# Side-chain replacements in a nanobody against ephrin type-A receptor 8

Ephrin type-A receptor 8 is a receptor tyrosine kinase of the Eph family, represented here by a small fragment. The site considered is largely helical, with adjoining loops, and mixes charged and polar side chains with small or aliphatic ones.

Target sequence: GSSGSSGLTVGDWLDSIRMGRYRDHFAAGGYSSLGMVLRMNAQDVRALGITLMGHQKKILGSIQTMRAQLTSTQGSGPSSG

Starting nanobody sequence: QVQLVESGGGLVQAGGSLRLSCAASGFTYRITLMHWYRQAPGKEREWVAAISVSGGKTHYADSVKGRFTISRDNAKNTVYLQMNSLKPEDTAVYYCNVVTRPSAGGLNEYWGQGTQVTVSS

All structures and effects described here are predictions, and none rests on a binding measurement. Residues are numbered sequentially along each chain, not by an antibody scheme. Each design is made from, and compared with, the best one so far, called the working design. At first this is the starting nanobody, which cannot be placed reliably on the target.

## CDR1 and CDR3

With L33Y+E109D, the nanobody is expected to be a weaker binder. The replacements put an aromatic ring in CDR1 and shorten an acidic side chain in CDR3. Neither this design nor its parent has a dependable position on the target, so contacts cannot explain the difference.

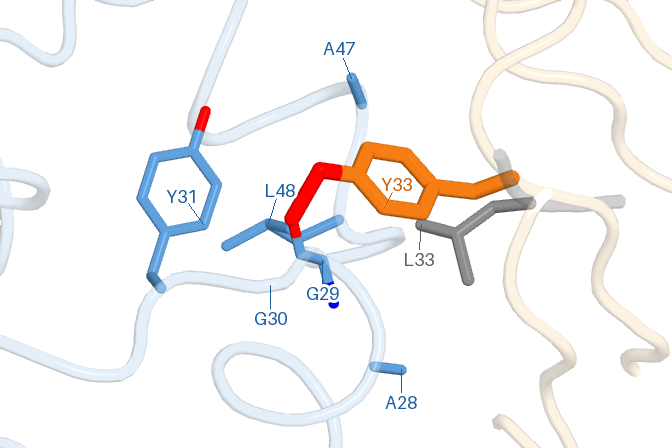
L33Y is shown with target A28, G29, A47 and L48, with the old side chain gray, the new one orange and target residues blue. These views use one predicted model apiece and draw its polar contacts as dashes; the text follows the consensus of the predictions, so the two can differ.

R101A+E109L is also expected to give a weaker binder than the start. It exchanges opposite charges in CDR3 for nonpolar side chains, but the binding mode stays uncertain and offers no structural explanation.

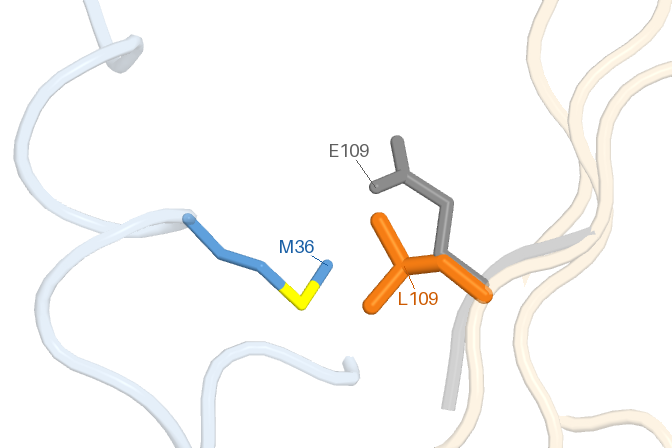
E109L is shown with target M36, the old binder laid onto the new pose.

G106R+E109Q is expected to make a much stronger binder and becomes the working design. The nanobody now has a well-defined position. Its R106 forms a salt bridge with target D44 and a hydrogen bond to the backbone of target R39, while its Q109 rests against target A47. Arginine offers reach and positive charge that glycine lacks, and removing the glutamate may ease the approach to D44. Because the replacements arrive together, their contributions cannot be separated.

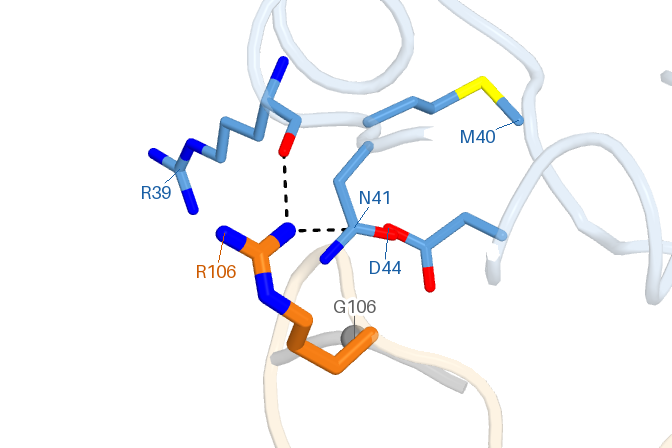
G106R is shown with target R39, M40, N41 and D44.

The next design, V99I+Q109F, is expected to be a much weaker binder. Binder V99 and Q109 both lie against target A47, and once they are enlarged the complex is no longer reliably modelled. Crowding around this alanine is a plausible cause.

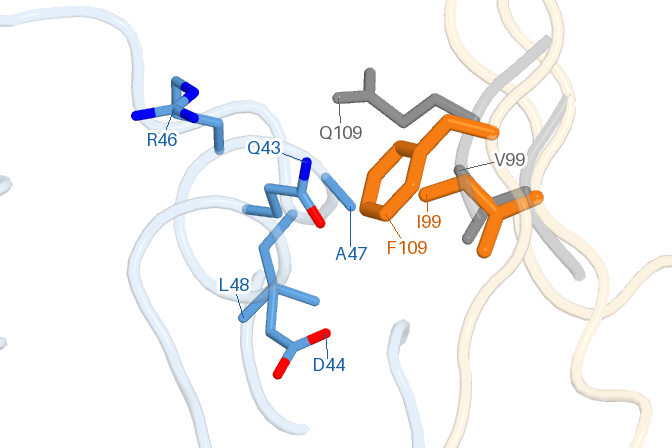
V99I+Q109F is laid onto the earlier design's pose, with target Q43, D44, R46, A47 and L48.

A much weaker binder is likewise expected from L33I+G105K. Beforehand, binder L33 sits against target A28, and binder G105 grazes target Y31, R39, M40 and D44. The variant has no trustworthy placement. Isoleucine branches closer to the backbone and may fit less well, while lysine adds bulk and positive charge near target R39.

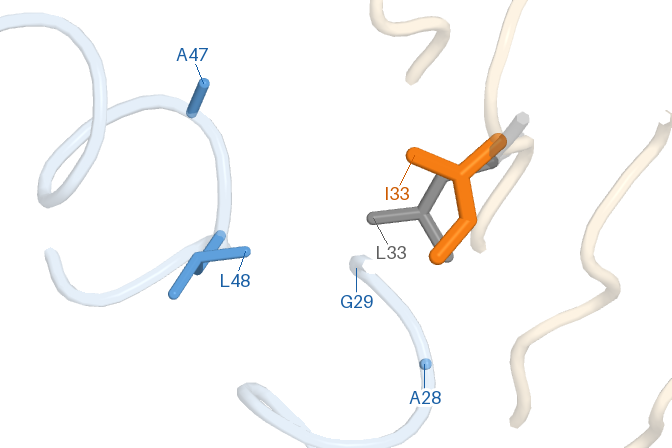
L33I is shown with target A28, G29, A47 and L48.

For G105D+R106N, the expectation is a far weaker binder, and its position on the target is unresolved. Asparagine cannot reproduce the salt bridge from binder R106 to target D44 and may be too short to reach the R39 backbone. The new aspartate could also repel D44.

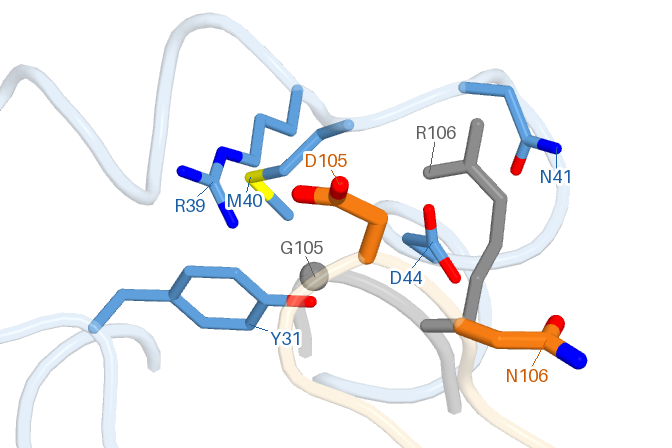
G105D+R106N is laid onto the earlier design's pose, with target Y31, R39, N41 and D44.

R106Y+L107R, which shifts the arginine one place along CDR3, is expected to be a much weaker binder. In the working design, L107 lies against target Y31, A47 and L48, and its backbone hydrogen-bonds to target D44. The variant puts a charge at this largely nonpolar spot, removes the salt-bridging side chain at 106, and settles into no clear binding mode. A positive charge somewhere in the loop appears not to be enough.

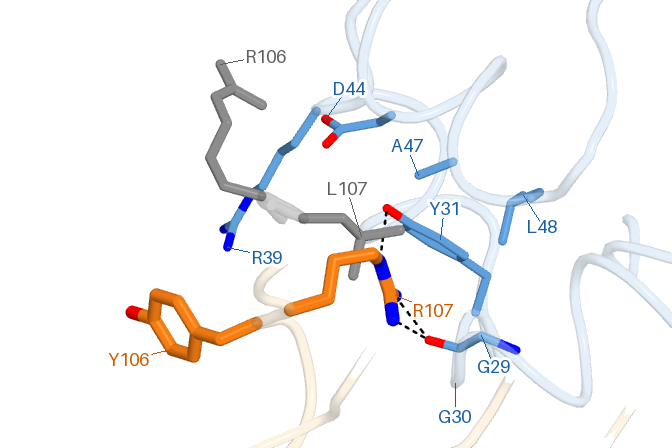
R106Y+L107R is shown with target Y31, R39, D44, A47 and L48.

In CDR1, T32F+L33V is expected to produce a much weaker binder. Binder T32 originally skims target A28 and G29, beside the contact between L33 and A28, and the variant cannot be placed with confidence. The phenyl ring may be too large, or the valine too short to stand in for leucine.

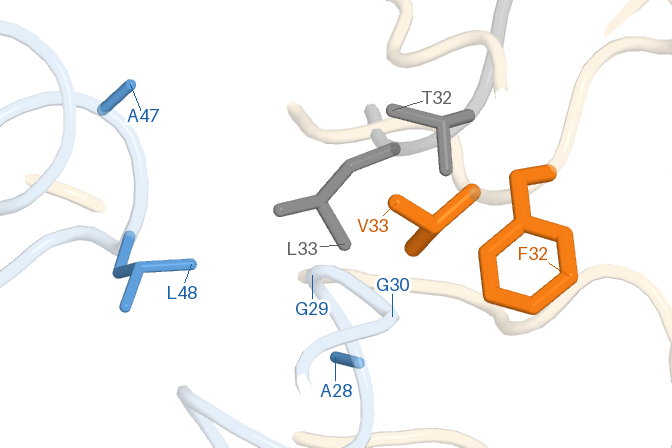
T32F+L33V is shown with target A28, G29, G30 and L48.

T32I+N108Y is expected to be a stronger binder, and both replacements are carried forward. Binder I32 settles against target G29, which threonine only brushed. Binder Y108 makes a glancing contact with target Q43, where asparagine had no steady partner, and R106 gains a hydrogen bond to target N41. Glycine leaves the target backbone exposed, and a medium-sized nonpolar side chain may cover it well, although either replacement could underlie the gain.

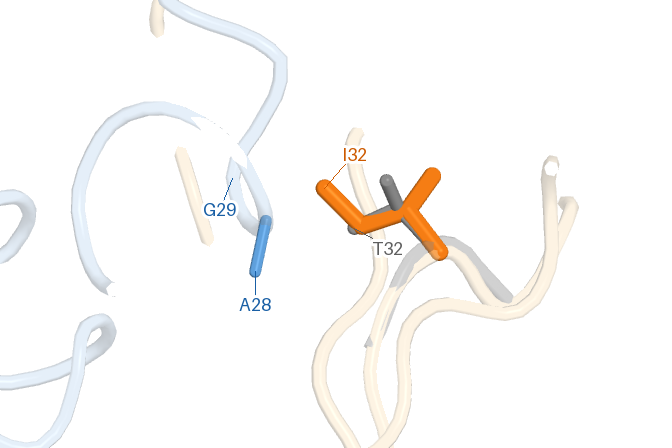
T32I is shown with target A28 and G29.

## CDR2 and the contacts around target D44 to L48

With H59V+L107S, the nanobody is expected to be a stronger binder, and this becomes the working design. Binder V59 keeps the contacts that histidine made with target D24 and H25. Binder S107 gives up leucine's contacts with target Y31, A47 and L48, but retains the backbone hydrogen bonds to Q43 and D44 and adds a side-chain hydrogen bond to D44.

Elsewhere, binder L33 reaches target L48, binder H35 hydrogen-bonds to the backbone of target A47, and binder K57 meets target D24, although the bond from R106 to target N41 is lost. The smaller side chains may allow the surfaces to seat more closely.

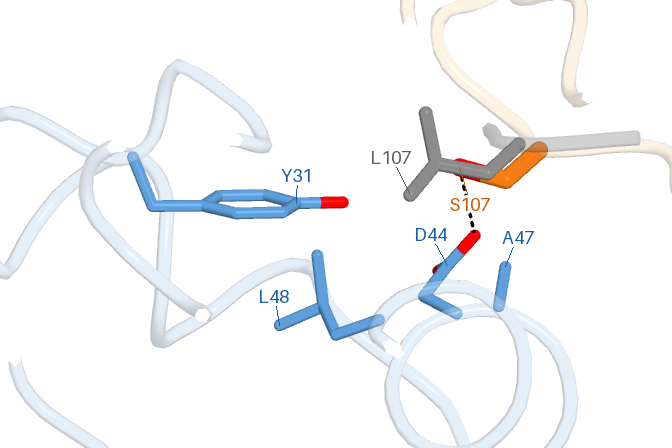
L107S is shown with target Y31, D44, A47 and L48.

H35L+Q109M is expected to yield a far weaker binder. Leucine cannot make the hydrogen bond that binder H35 offers the target A47 backbone while leaning on L48, and methionine removes the polar amide of Q109 beside A47. No reliable complex emerges, which suggests that even this nonpolar patch needs a polar partner for its backbone.

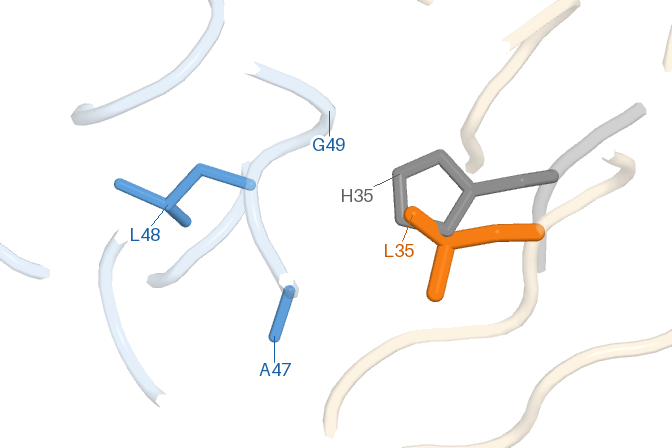
H35L is shown with target A47, L48 and G49.

The aromatic pair H35W+V59Y is also expected to make a much weaker binder. Binder W35 keeps the hydrogen bond to target A47 and contacts H25, L48 and G49, while binder Y59 lies against target D24 and A28. Framework Y37 even gains a hydrogen bond to the target G49 backbone. However, binder L33 loses target L48, and binder K57 loses both its packing and its salt bridge with target D24. The large rings seem to make their contacts at their neighbours' expense.

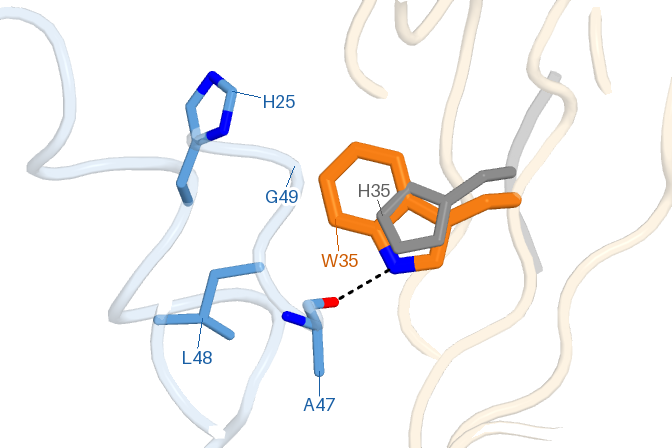
H35W is shown with target H25, A47, L48 and G49.

## The CDR3 tip, with positions 33 and 59

From L33N+R106Q, a much weaker binder is expected. Binder N33 stays against target A28 and hydrogen-bonds to its backbone, but no longer reaches L48. Binder Q106 only brushes target N41, Q43 and D44, without the salt bridge or the bond to the R39 backbone. New contacts from binder I32, A104 and G105 to target G29, R39 and N41, respectively, apparently do not compensate.

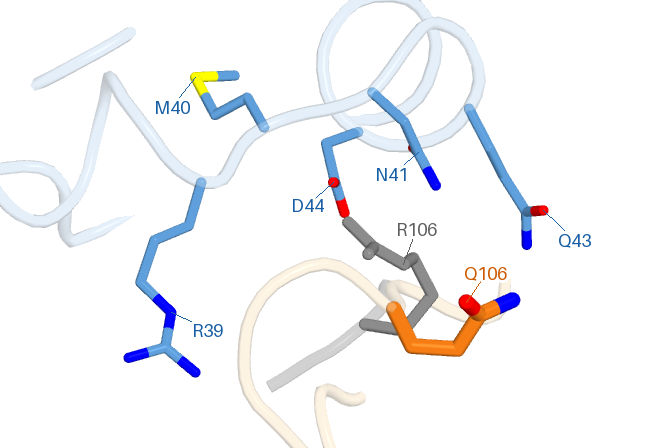
R106Q is shown with target R39, N41, Q43 and D44.

V59T+G105M is expected to be a weaker binder. The more polar T59 keeps target D24 but loses H25, and M105 makes only marginal contact with target R39 and D44. Binder Y37 gains contact with target G49, but L33 parts from target L48, R101 loses its hydrogen bond to target Y31, and S107 no longer presses against target D44. The cost therefore seems to be spread across the interface.

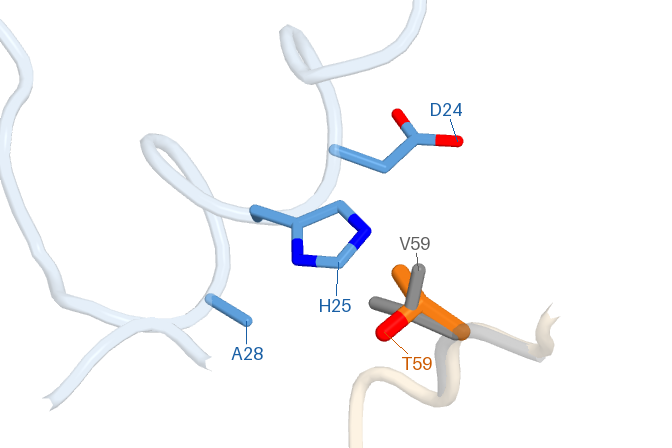
V59T is shown with target D24, H25 and A28.

Restoring histidine at 59 and enlarging the serine, in V59H+S107T, is expected to give a much weaker binder. Locally, little changes: H59 contacts target D24 and H25, and T107 keeps the hydrogen bonds to target Q43 and D44, though not the close packing against D44. Binder K57, however, no longer lies along target D24, A27 and A28. Since K57 also loses contacts in the design with Y59, a ring at 59 may interfere with this lysine.

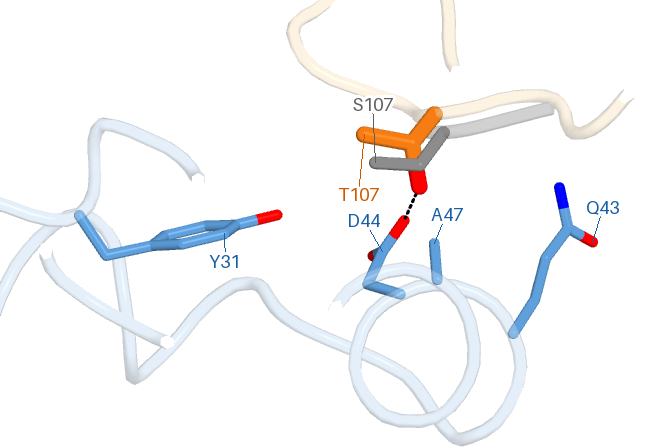
S107T is shown with target Y31, Q43, D44 and A47.

S107L+Y108E is expected to leave the nanobody a weaker binder. Binder L107 contacts target D44 and A47 and keeps its backbone bond to D44, but lacks serine's side-chain bond and the backbone bond to Q43. E108 finds no lasting partner. Binder R101 also loses its hold on target Y31, and R106 its bond to the target R39 backbone, which suggests a wider disturbance of CDR3.

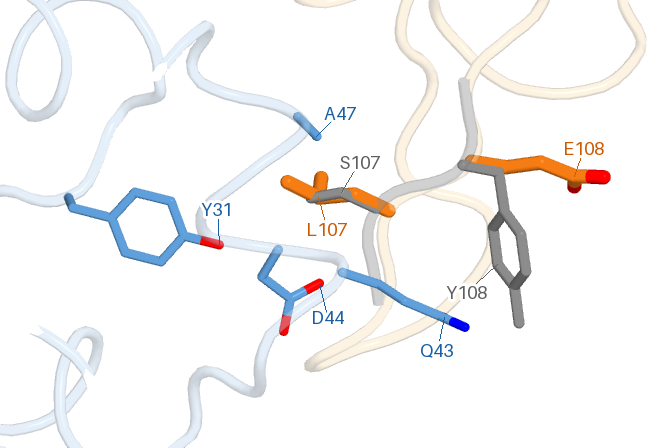
S107L+Y108E is shown with target Y31, Q43, D44 and A47.

## The interface as a whole

The best design overall carries T32I+H59V+G106R+L107S+N108Y+E109Q. It is expected to be a much stronger binder than the starting nanobody, and its interface is modelled with confidence.

Final sequence: QVQLVESGGGLVQAGGSLRLSCAASGFTYRIILMHWYRQAPGKEREWVAAISVSGGKTVYADSVKGRFTISRDNAKNTVYLQMNSLKPEDTAVYYCNVVTRPSAGRSYQYWGQGTQVTVSS

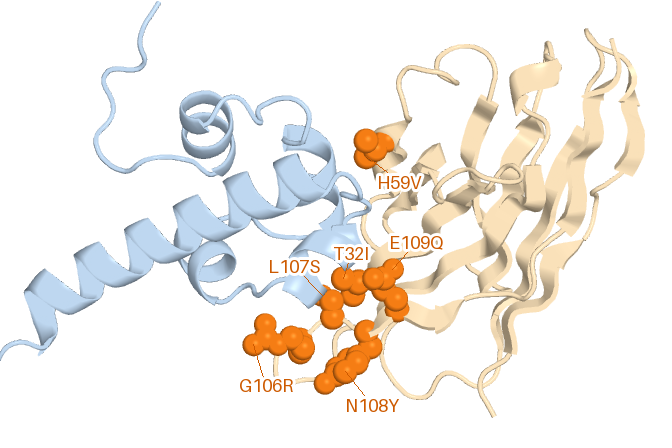
The final complex is shown with the target pale blue, the binder pale orange and the side chains that differ from the start as orange spheres.

The predictions favor a CDR3 organized around target D44, with arginine at 106 for the salt bridge and the bond to the R39 backbone, and a small hydrogen-bonding serine at 107. Binder R101 supports this loop by bonding to target Y31 and the G29 backbone. Against target A28, A47 and L48, they favor side chains of moderate size: L33, V99, Q109 and the hydrogen-bonding H35. At target D24 and H25, they favor a compact, nonpolar V59 beside the salt-bridging K57. Framework Y37 and W47 extend the contact to target T51, H25 and G49.

The predictions disfavor designs that remove R106, replace L33, H35 or G105, put a ring at 59, or enlarge 99 and 109 together. Since the replacements come in pairs, each single-position preference is an inference. Across the site, a new contact appears to be worth little if it displaces those of neighbouring residues.